Designing a minibinder against a NusA N-terminal domain-containing protein from Mycoplasmopsis cynos

Target sequence: MIKDQNIENSEQAIFYQTIKAYSESKKLPKETIIDIFKLEIQKVINKTFDPDAMIEIIYDDQNKIAKLLNIKGQAISDETVDMILKEGDNSEIQKFIYAKISDLPTKDKLKYKDGSEIVIEFFFNDLPFKSKAAILNGVKIEIKNARTY

Starting binder: MPLTLEELIEIFKSHPKGEKLAKEAIDKDMTAKEFMELIDKERNKEKEKGENEEFIIFLNQIFAKLFTYELIND

This is the structural model for those sequences.
């Protein structure tokens, strides 16, 4: 638990620094860079994993972190986890799509039922490498378009 | 970002657990994207073990620097 928190804190700080560094290098507003990352991450997730996923980025200059959210995540029961793992090719669920209800804080466990919509924070490194590579390529293309306008 | 691919490989090589992978990257003359993929695979391996928090954070940092390098230089 404490180990996971340190890794998660570093992911948030790294994402913040990536956005900031790219904005400074390309001399574009951070808001433009944020919008491009948001749309390209959403496009790749929609194509490969969940067409309903909706991506948001919370950029916090005060705390020097950036949060990556799927605001249309799916809360699932342990039974549904078992069903997904039984039917899938992989040994683990996609945490950027699904949140296990049993893993939620106690007060939130009663708020959500199997299939309920939930906001999921995830990290860029939670995506498969091929997805991260596709996002990289898409961001580069969109930066060219932004500079011509 | 000021760091080159060669500088990033040297930083990775200097880490006690990174030496073998850095030598592989050098020996195979890996591109930044190939090195990113190697790092991603190692990160996933280490996450399954759950033993090396510091090394996982290091891998995340190097991956992000390579990602930024690719964004800026291509």
């Amino acid at each position: 638990m404490i180990k996971d928190q340190n890794i998660e804190n570093s992911e948030q700080a790294i994402f913040y620094q990536t956005i900031k560094a790219y904005s400074e290098s390309k001399k574009l507003p951070k808001e433009t860079i944020i919008d491009i990352f948001k749309l390209e991450i959403q496009k790749v997730i929609n194509k490969t994993f969940d067409p309903d996923a909706m991506i948001e980025i919370i950029y916090d200059d005060q705390n020097k972190i950036a949060k990556l959210l799927n605001i249309k995540g799916q809360a699932i029961s342990d039974e549904t986890v078992d069903m997904i793992l039984k039917e899938g090719d992989n040994s683990e669920i996609q945490k950027f799509i699904y949140a296990k209800i049993s893993d939620l804080p106690t007060k939130d466990k009663l708020k959500y039922k199997d299939g309920s919509e939930i906001v999921i924070e995830f990290f860029f490194n939670d995506l498969p490498f091929k997805s991260k590579a596709a996002i990289l390529n898409g961001v580069k293309i969109e930066i060219k378009n932004a500079r011509t306008y | 970002m000021p760091l080159t691919l060669e500088e990033l490989i040297e930083i990775f090589k200097s880490h006690p657990k990174g030496e073998k992978l850095a030598k592989e990257a050098i020996d195979k003359d890996m591109t930044a994207k190939e090195f990113m993929e190697l790092i991603d695979k190692e990160r996933n391996k280490e996450k399954e073990k759950g033993e090396n928090e510091e090394f996982i954070i290091f891998l995340n940092q190097i991956f992000a620097k390579l990602f930024t390098y690719e964004l800026i230089n291509d």

All structures and outcomes here were predicted computationally, and none was tested by experiment.

The first design combined p.Asp40Asn and p.Phe63Tyr in the binder's third and fourth helices. Both original residues lay against target Phe129 and Lys132, with Asp40 forming a salt bridge to the lysine. The pair was computed to be strongly unfavorable, and no reliable complex emerged. Losing the acidic charge may have hurt, though neither replacement was tested alone.

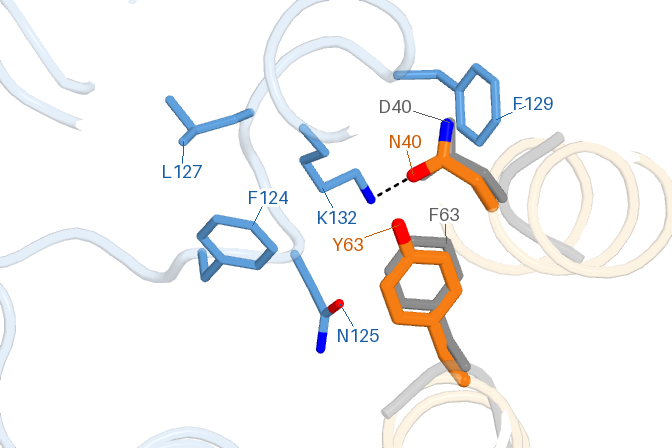
Binder p.Asp40Asn and p.Phe63Tyr near target Phe129 and Lys132, with old side chains gray, new ones orange and target residues blue. Throughout, dashed lines are the polar contacts of just the one model drawn; the description keeps to bonds found in a majority of the models.

Next came p.Glu37Asp and p.Phe67Arg. Glu37 had touched target Phe129, while Phe67 sat among target Thr18, Phe37, Phe124 and Leu136. This design underperformed badly in silico and could not be placed with confidence. Burying a charge in that largely hydrophobic pocket was the likely problem.

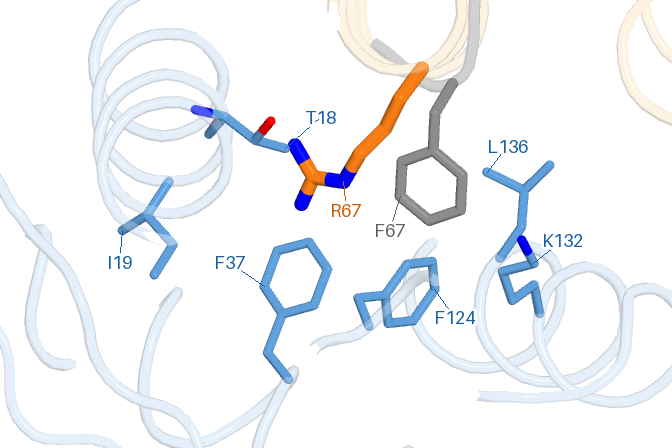
Binder p.Phe67Arg, laid onto the earlier pose, with target Thr18, Phe37, Phe124 and Leu136.

Toward the end of the fourth helix, p.Thr68His and p.Ile72Met replaced a threonine that grazed target Thr18 and Ala21 and an isoleucine resting on target Ser25. The calculation favored this design, which became the running best. His68 met target Ala21 and Tyr22, hydrogen bonding to Ser25 and, through its backbone, to Tyr22. Met72 extended to target Lys26. Together they probably covered this target helix more fully.

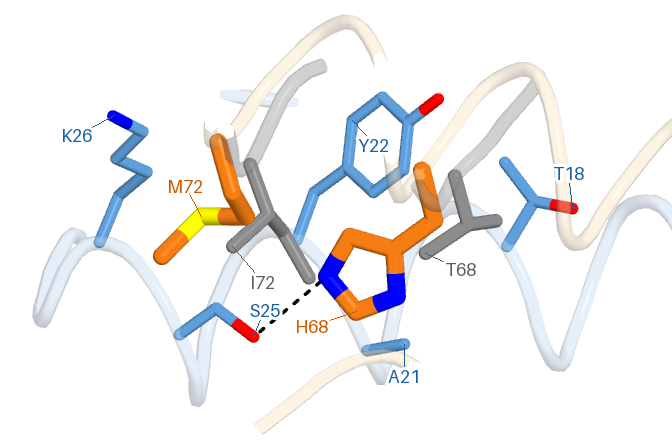
Binder p.Thr68His and p.Ile72Met beside target Ala21, Tyr22, Ser25 and Lys26.

The replacements p.His68Phe and p.Leu71Lys changed that histidine and a leucine touching target Tyr22, Lys26, Lys140 and Ile143. They were heavily disfavored by the calculation, leaving no trustworthy pose. Phenylalanine could not supply the hydrogen bond to target Ser25, and the new lysine may have been repelled by the target's lysines.

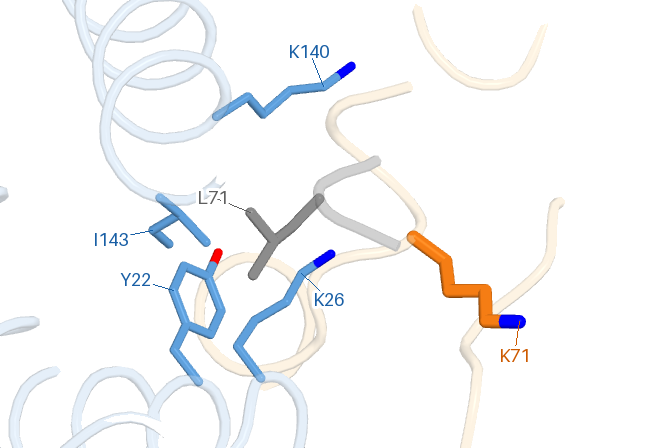
Binder p.Leu71Lys, laid onto the earlier pose, with target Tyr22, Lys26, Lys140 and Ile143.

Another design carried p.Pro2Val, p.Glu53Pro, p.Asn60Ser and p.Gln61Lys. Pro2 had no lasting target contact, Glu53 met target Asn6 and Ile7, Asn60 hydrogen bonded to target Glu11, and Gln61 touched target Ile14. It performed about equally in silico and was not kept. Pro53 lost target Asn6, but Ser60 and Lys61 preserved their predecessors' contacts, which may explain the tolerance.

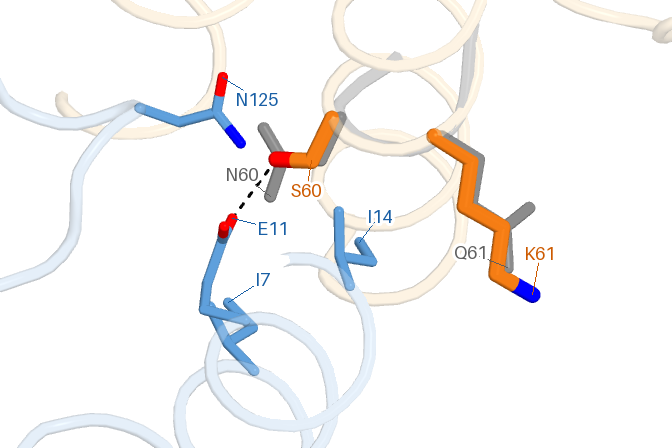
Binder p.Asn60Ser and p.Gln61Lys near target Glu11 and Ile14.

Then p.Asp40Ala, p.Arg43Met, p.Phe67Leu and p.Leu71Ile were made together. Asp40 had paired with target Lys132, and Arg43 with target Glu11 and Asp126 while also contacting Asn125. Phe67 occupied the pocket at target Phe124, and Leu71 adjoined target Tyr22. The set was computed to be highly unfavorable, with no dependable binding mode. It removed charged partners and reshaped hydrophobic ones at once, so the cause could not be singled out.

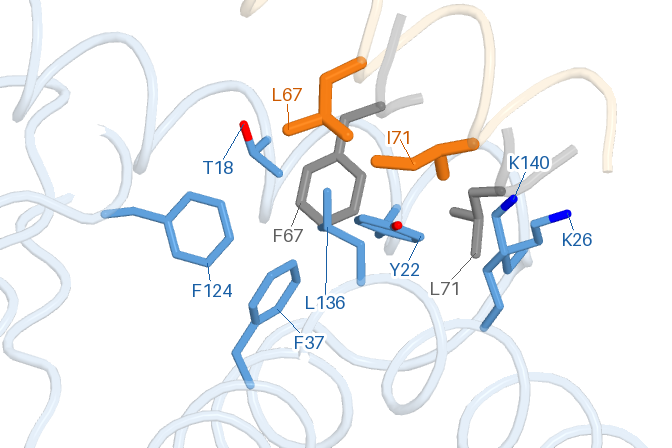
Binder p.Phe67Leu and p.Leu71Ile with target Tyr22, Phe37, Phe124 and Leu136.

With p.Glu37Asp and p.Leu71Val, the side chains facing target Phe129 and Tyr22, respectively, were shortened. The result underperformed the running best in silico. Asp37 still touched target Phe129, but Val71 no longer reached target Lys26 or Ile143, suggesting that valine was too short.

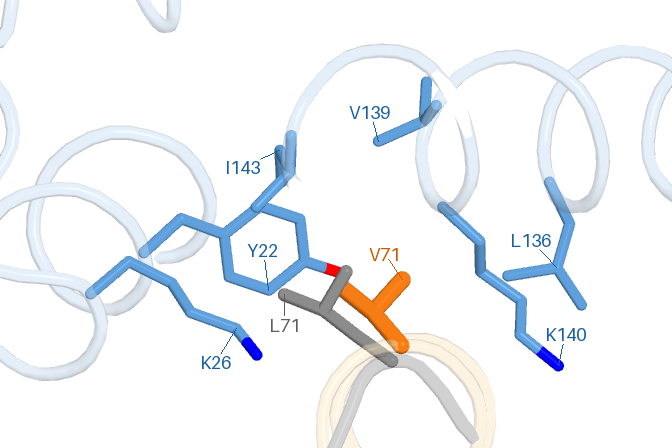
Binder p.Leu71Val among target Tyr22, Lys26, Lys140 and Ile143.

The pair p.Arg43Gln and p.His68Tyr altered the arginine bridging target Glu11 and Asp126 and the histidine beside target Ala21, Tyr22 and Ser25. The calculation strongly disfavored it and gave no credible complex. Lost salt bridges could have been responsible, as could a larger ring at 68, a feature shared with the Phe68 design.

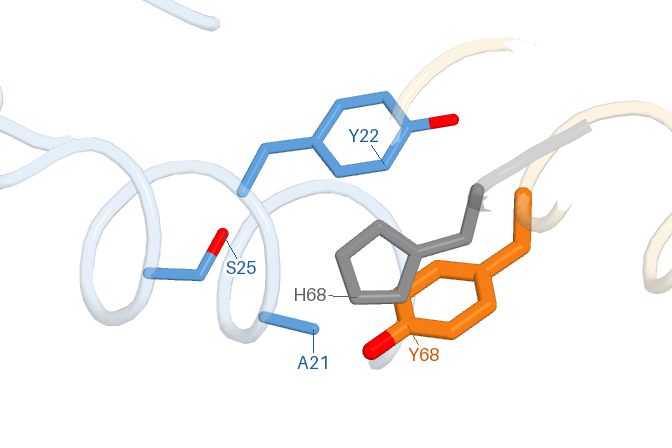
Binder p.His68Tyr next to target Ala21, Tyr22 and Ser25.

In p.His68Ile with p.Glu70Asp, the same histidine changed along with a glutamate that leaned on target Leu136 and made a backbone hydrogen bond to target Lys140. This design fell far short of the running best in silico. Ile68 stayed against target Ala21 and Tyr22 without the hydrogen bonds, and Asp70 traded target Leu136 for a salt bridge to Lys140. Apparently that bridge did not offset the losses.

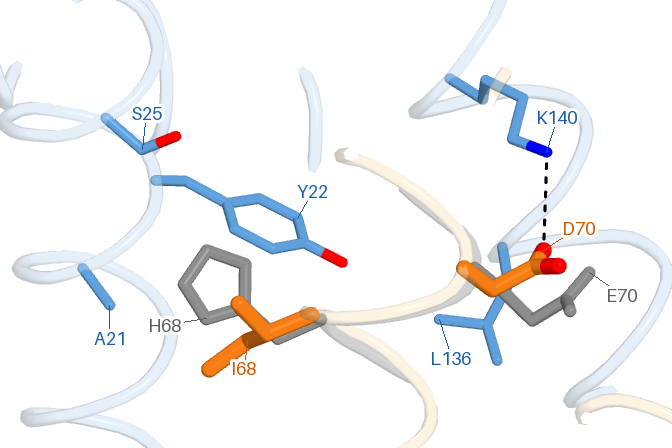
Binder p.His68Ile and p.Glu70Asp with target Ala21, Tyr22, Ser25, Leu136 and Lys140.

Two conservative replacements, p.Arg43Lys and p.Leu71Ile, revisited the arginine at target Glu11 and Asp126 and the leucine at target Tyr22. They were computed to be unfavorable. Lys43 lost the salt bridges and sat near the like charge of target Lys132, a plausible penalty. Ile71 shifted from target Ile143 toward Leu136 and Val139.

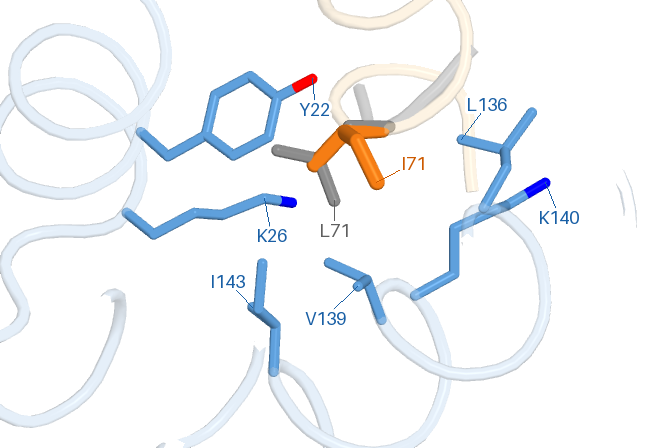
Binder p.Leu71Ile with target Tyr22, Leu136, Val139 and Ile143.

The following design joined p.Ala64Met to p.His68Leu. Ala64 had only brushed target Ile14 and Thr18, while His68 hydrogen bonded to target Tyr22 and Ser25. It outperformed the running best in silico and took its place. Met64 reached target Ile14, Thr18, Phe124 and Asn125, whereas Leu68 kept only nonpolar contact with target Tyr22. Filling the space at 64 was a likely contributor, and histidine's hydrogen bonds seemed dispensable in this combination.

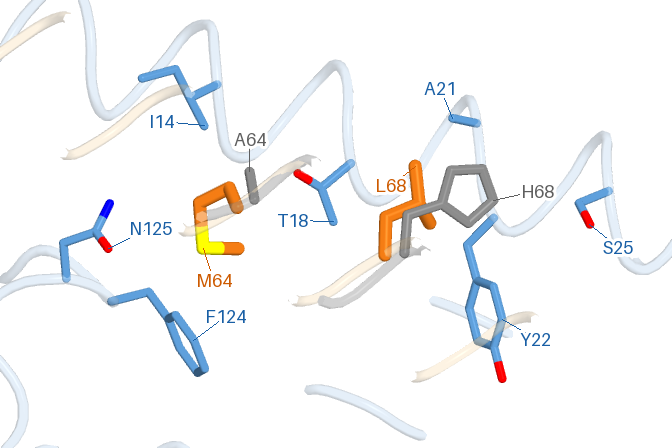
Binder p.Ala64Met and p.His68Leu with target Ile14, Thr18, Tyr22, Phe124 and Asn125.

Onto that design went p.Arg43Tyr, p.Asn60Ala, p.Gln61Lys and p.Met72Val. Arg43 and Asn60 had both engaged target Glu11 and Asn125, with Arg43 also pairing with Asp126. Gln61 touched target Ile14, and Met72 target Tyr22 and Ser25. The combination was computed to be favorable and became the running best. Tyr43 hydrogen bonded to target Glu11 and lay against it and Asn125. Ala60 also met target Glu11, Lys61 kept target Ile14, and Val72 kept target Tyr22. Binder Lys47 gained a salt bridge to target Glu11, perhaps standing in for the arginine's charge.

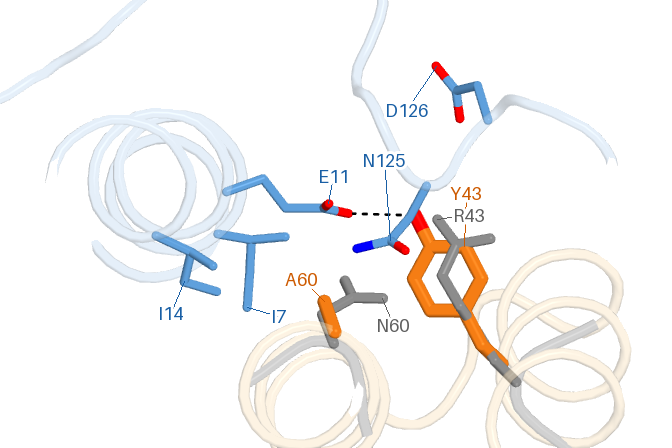
Binder p.Arg43Tyr and p.Asn60Ala near target Glu11, Asn125 and Asp126.

Next, p.Asp40Ser and p.Ile57Pro replaced the aspartate paired with target Lys132 and an isoleucine against target Ser10. The calculation disfavored them. Ser40 offered only a hydrogen bond in place of the salt bridge, and Pro57 scarcely reached the target. Proline may also have strained the binder's fourth helix.

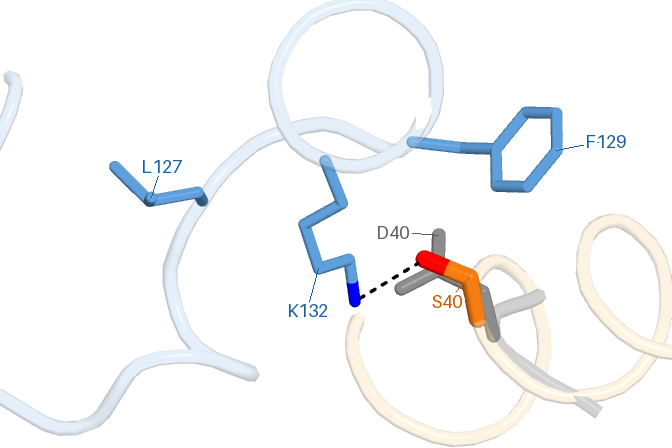
Binder p.Asp40Ser beside target Phe129 and Lys132.

The replacements p.Met64His and p.Asp74Thr involved the methionine among target Ile14, Thr18 and Phe124 and the terminal aspartate, which just skimmed target Lys140. They underperformed by a wide margin in silico. His64 hydrogen bonded to target Thr18 and Asn125, and Thr74 to target Lys140, but binder Lys47 and Ala60 lost target Glu11. A rigid polar ring probably suited the mostly hydrophobic site less well than flexible methionine.

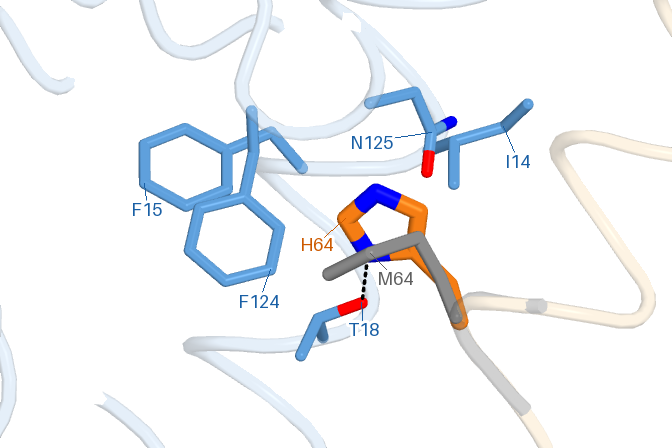
Binder p.Met64His among target Ile14, Phe15, Thr18, Phe124 and Asn125.

Two glutamates changed in p.Glu54Lys and p.Glu70Asn. Glu54 had no consistent target partner, and Glu70 rested on target Leu136. The design was computed to be markedly unfavorable. Lys54 remained unengaged and Asn70 kept the leucine contact, so the local contacts did not explain the drop. Farther off, binder Lys47 and Ala60 again lost target Glu11.

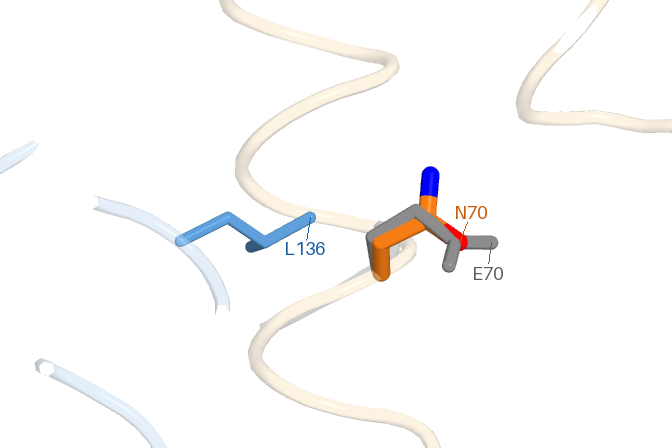
Binder p.Glu70Asn next to target Leu136.

A further design held p.Lys33Met, p.Ala60Ser, p.Glu70Asp and p.Asp74Glu. Lys33 had lightly touched target Phe129 and Asn137, Ala60 met target Glu11, Glu70 met target Leu136, and Asp74 skimmed target Lys140. It was strongly disfavored by the calculation. Met33 settled against target Phe129, Ser60 hydrogen bonded to target Glu11, and Asp70 and Glu74 formed salt bridges with target Lys140. These gains may have been outweighed as Asp70 left target Leu136 and binder Lys47 left target Glu11.

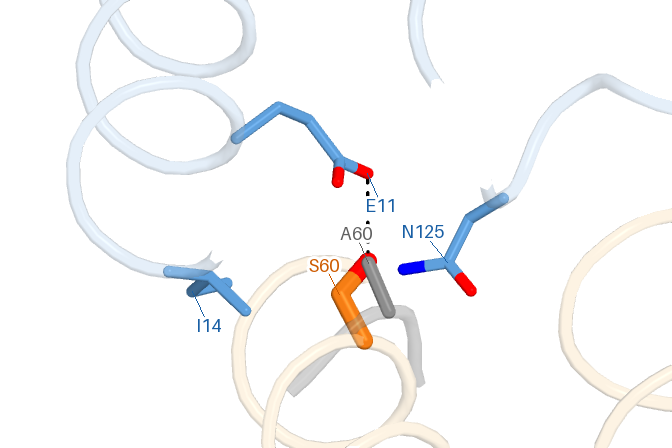
Binder p.Ala60Ser near target Glu11, Ile14 and Asn125.

With p.Leu68Ile and p.Glu70Arg, the leucine against target Ala21 and Tyr22 changed alongside the glutamate on target Leu136. This pair underperformed in silico. Ile68 exchanged target Ala21 for Thr18, Arg70 retained target Leu136, and binder Lys47 and Ala60 lost target Glu11. Isoleucine's branching near the backbone, or a positive charge near target Lys140, could have been the cost.

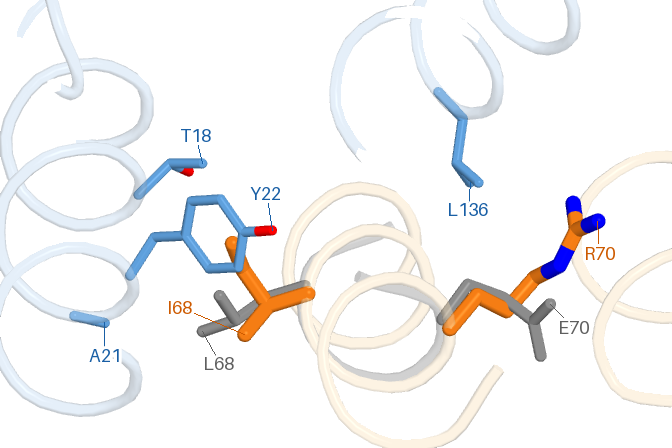
Binder p.Leu68Ile and p.Glu70Arg with target Thr18, Ala21, Tyr22 and Leu136.

The replacements p.Lys61Tyr and p.Phe63Tyr put tyrosines where lysine had touched target Ile14 and phenylalanine had touched target Phe129 and Lys132. They were computed to be roughly neutral and were not kept. Both tyrosines retained those partners. Tolerance of Tyr63 here hinted that p.Asp40Asn was the larger problem in the first design, although the surrounding sequence differed.

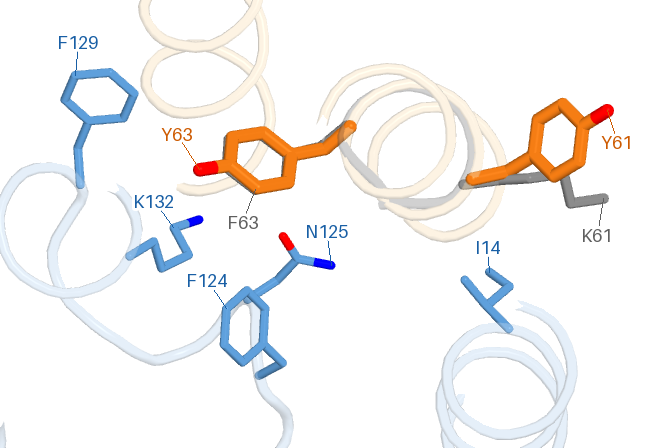
Binder p.Lys61Tyr and p.Phe63Tyr with target Ile14, Phe129 and Lys132.

The overall best design therefore differed from the start by p.Arg43Tyr, p.Asn60Ala, p.Gln61Lys, p.Ala64Met, p.Thr68Leu and p.Ile72Val. It far outperformed the starting binder in silico, with a confidently predicted interface.

Final binder: MPLTLEELIEIFKSHPKGEKLAKEAIDKDMTAKEFMELIDKEYNKEKEKGENEEFIIFLAKIFMKLFLYELVND

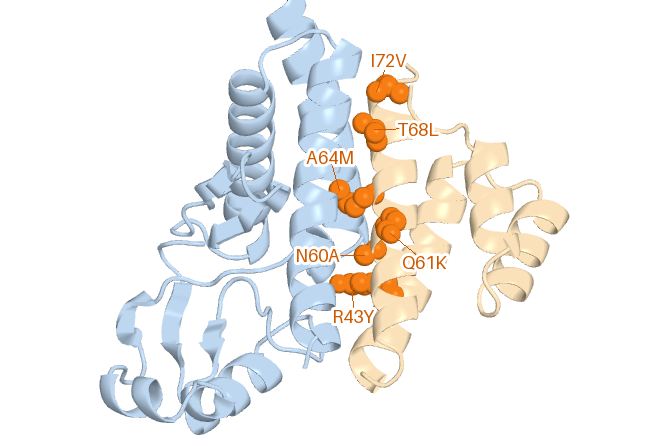
The whole final complex, with the target pale blue, the binder pale orange and side chains differing from the start as orange spheres.

For this target, the predictions favored a hydrophobic face on the binder's fourth helix: methionine at 64 against target Ile14, Thr18 and Phe124, phenylalanine at 67 against target Phe37, Phe124 and Leu136, and leucines at 68 and 71 around target Tyr22. Beside it, they favored an aromatic ring at 63 near target Phe129, aspartate at 40 for target Lys132, and glutamate at 70. Target Glu11 was best served by binder Tyr43, Lys47 and a small residue at 60, while position 61 accepted varied side chains.

Designs with a positive charge at 67 or 71, histidine at 64, phenylalanine or tyrosine at 68, isoleucine at 68 or 71, valine at 71, or any tested replacement at 40 or 70 were disfavored. Added hydrogen bonds or salt bridges did not ensure a better prediction. Because replacements always came in groups, these preferences remained inferences about individual positions.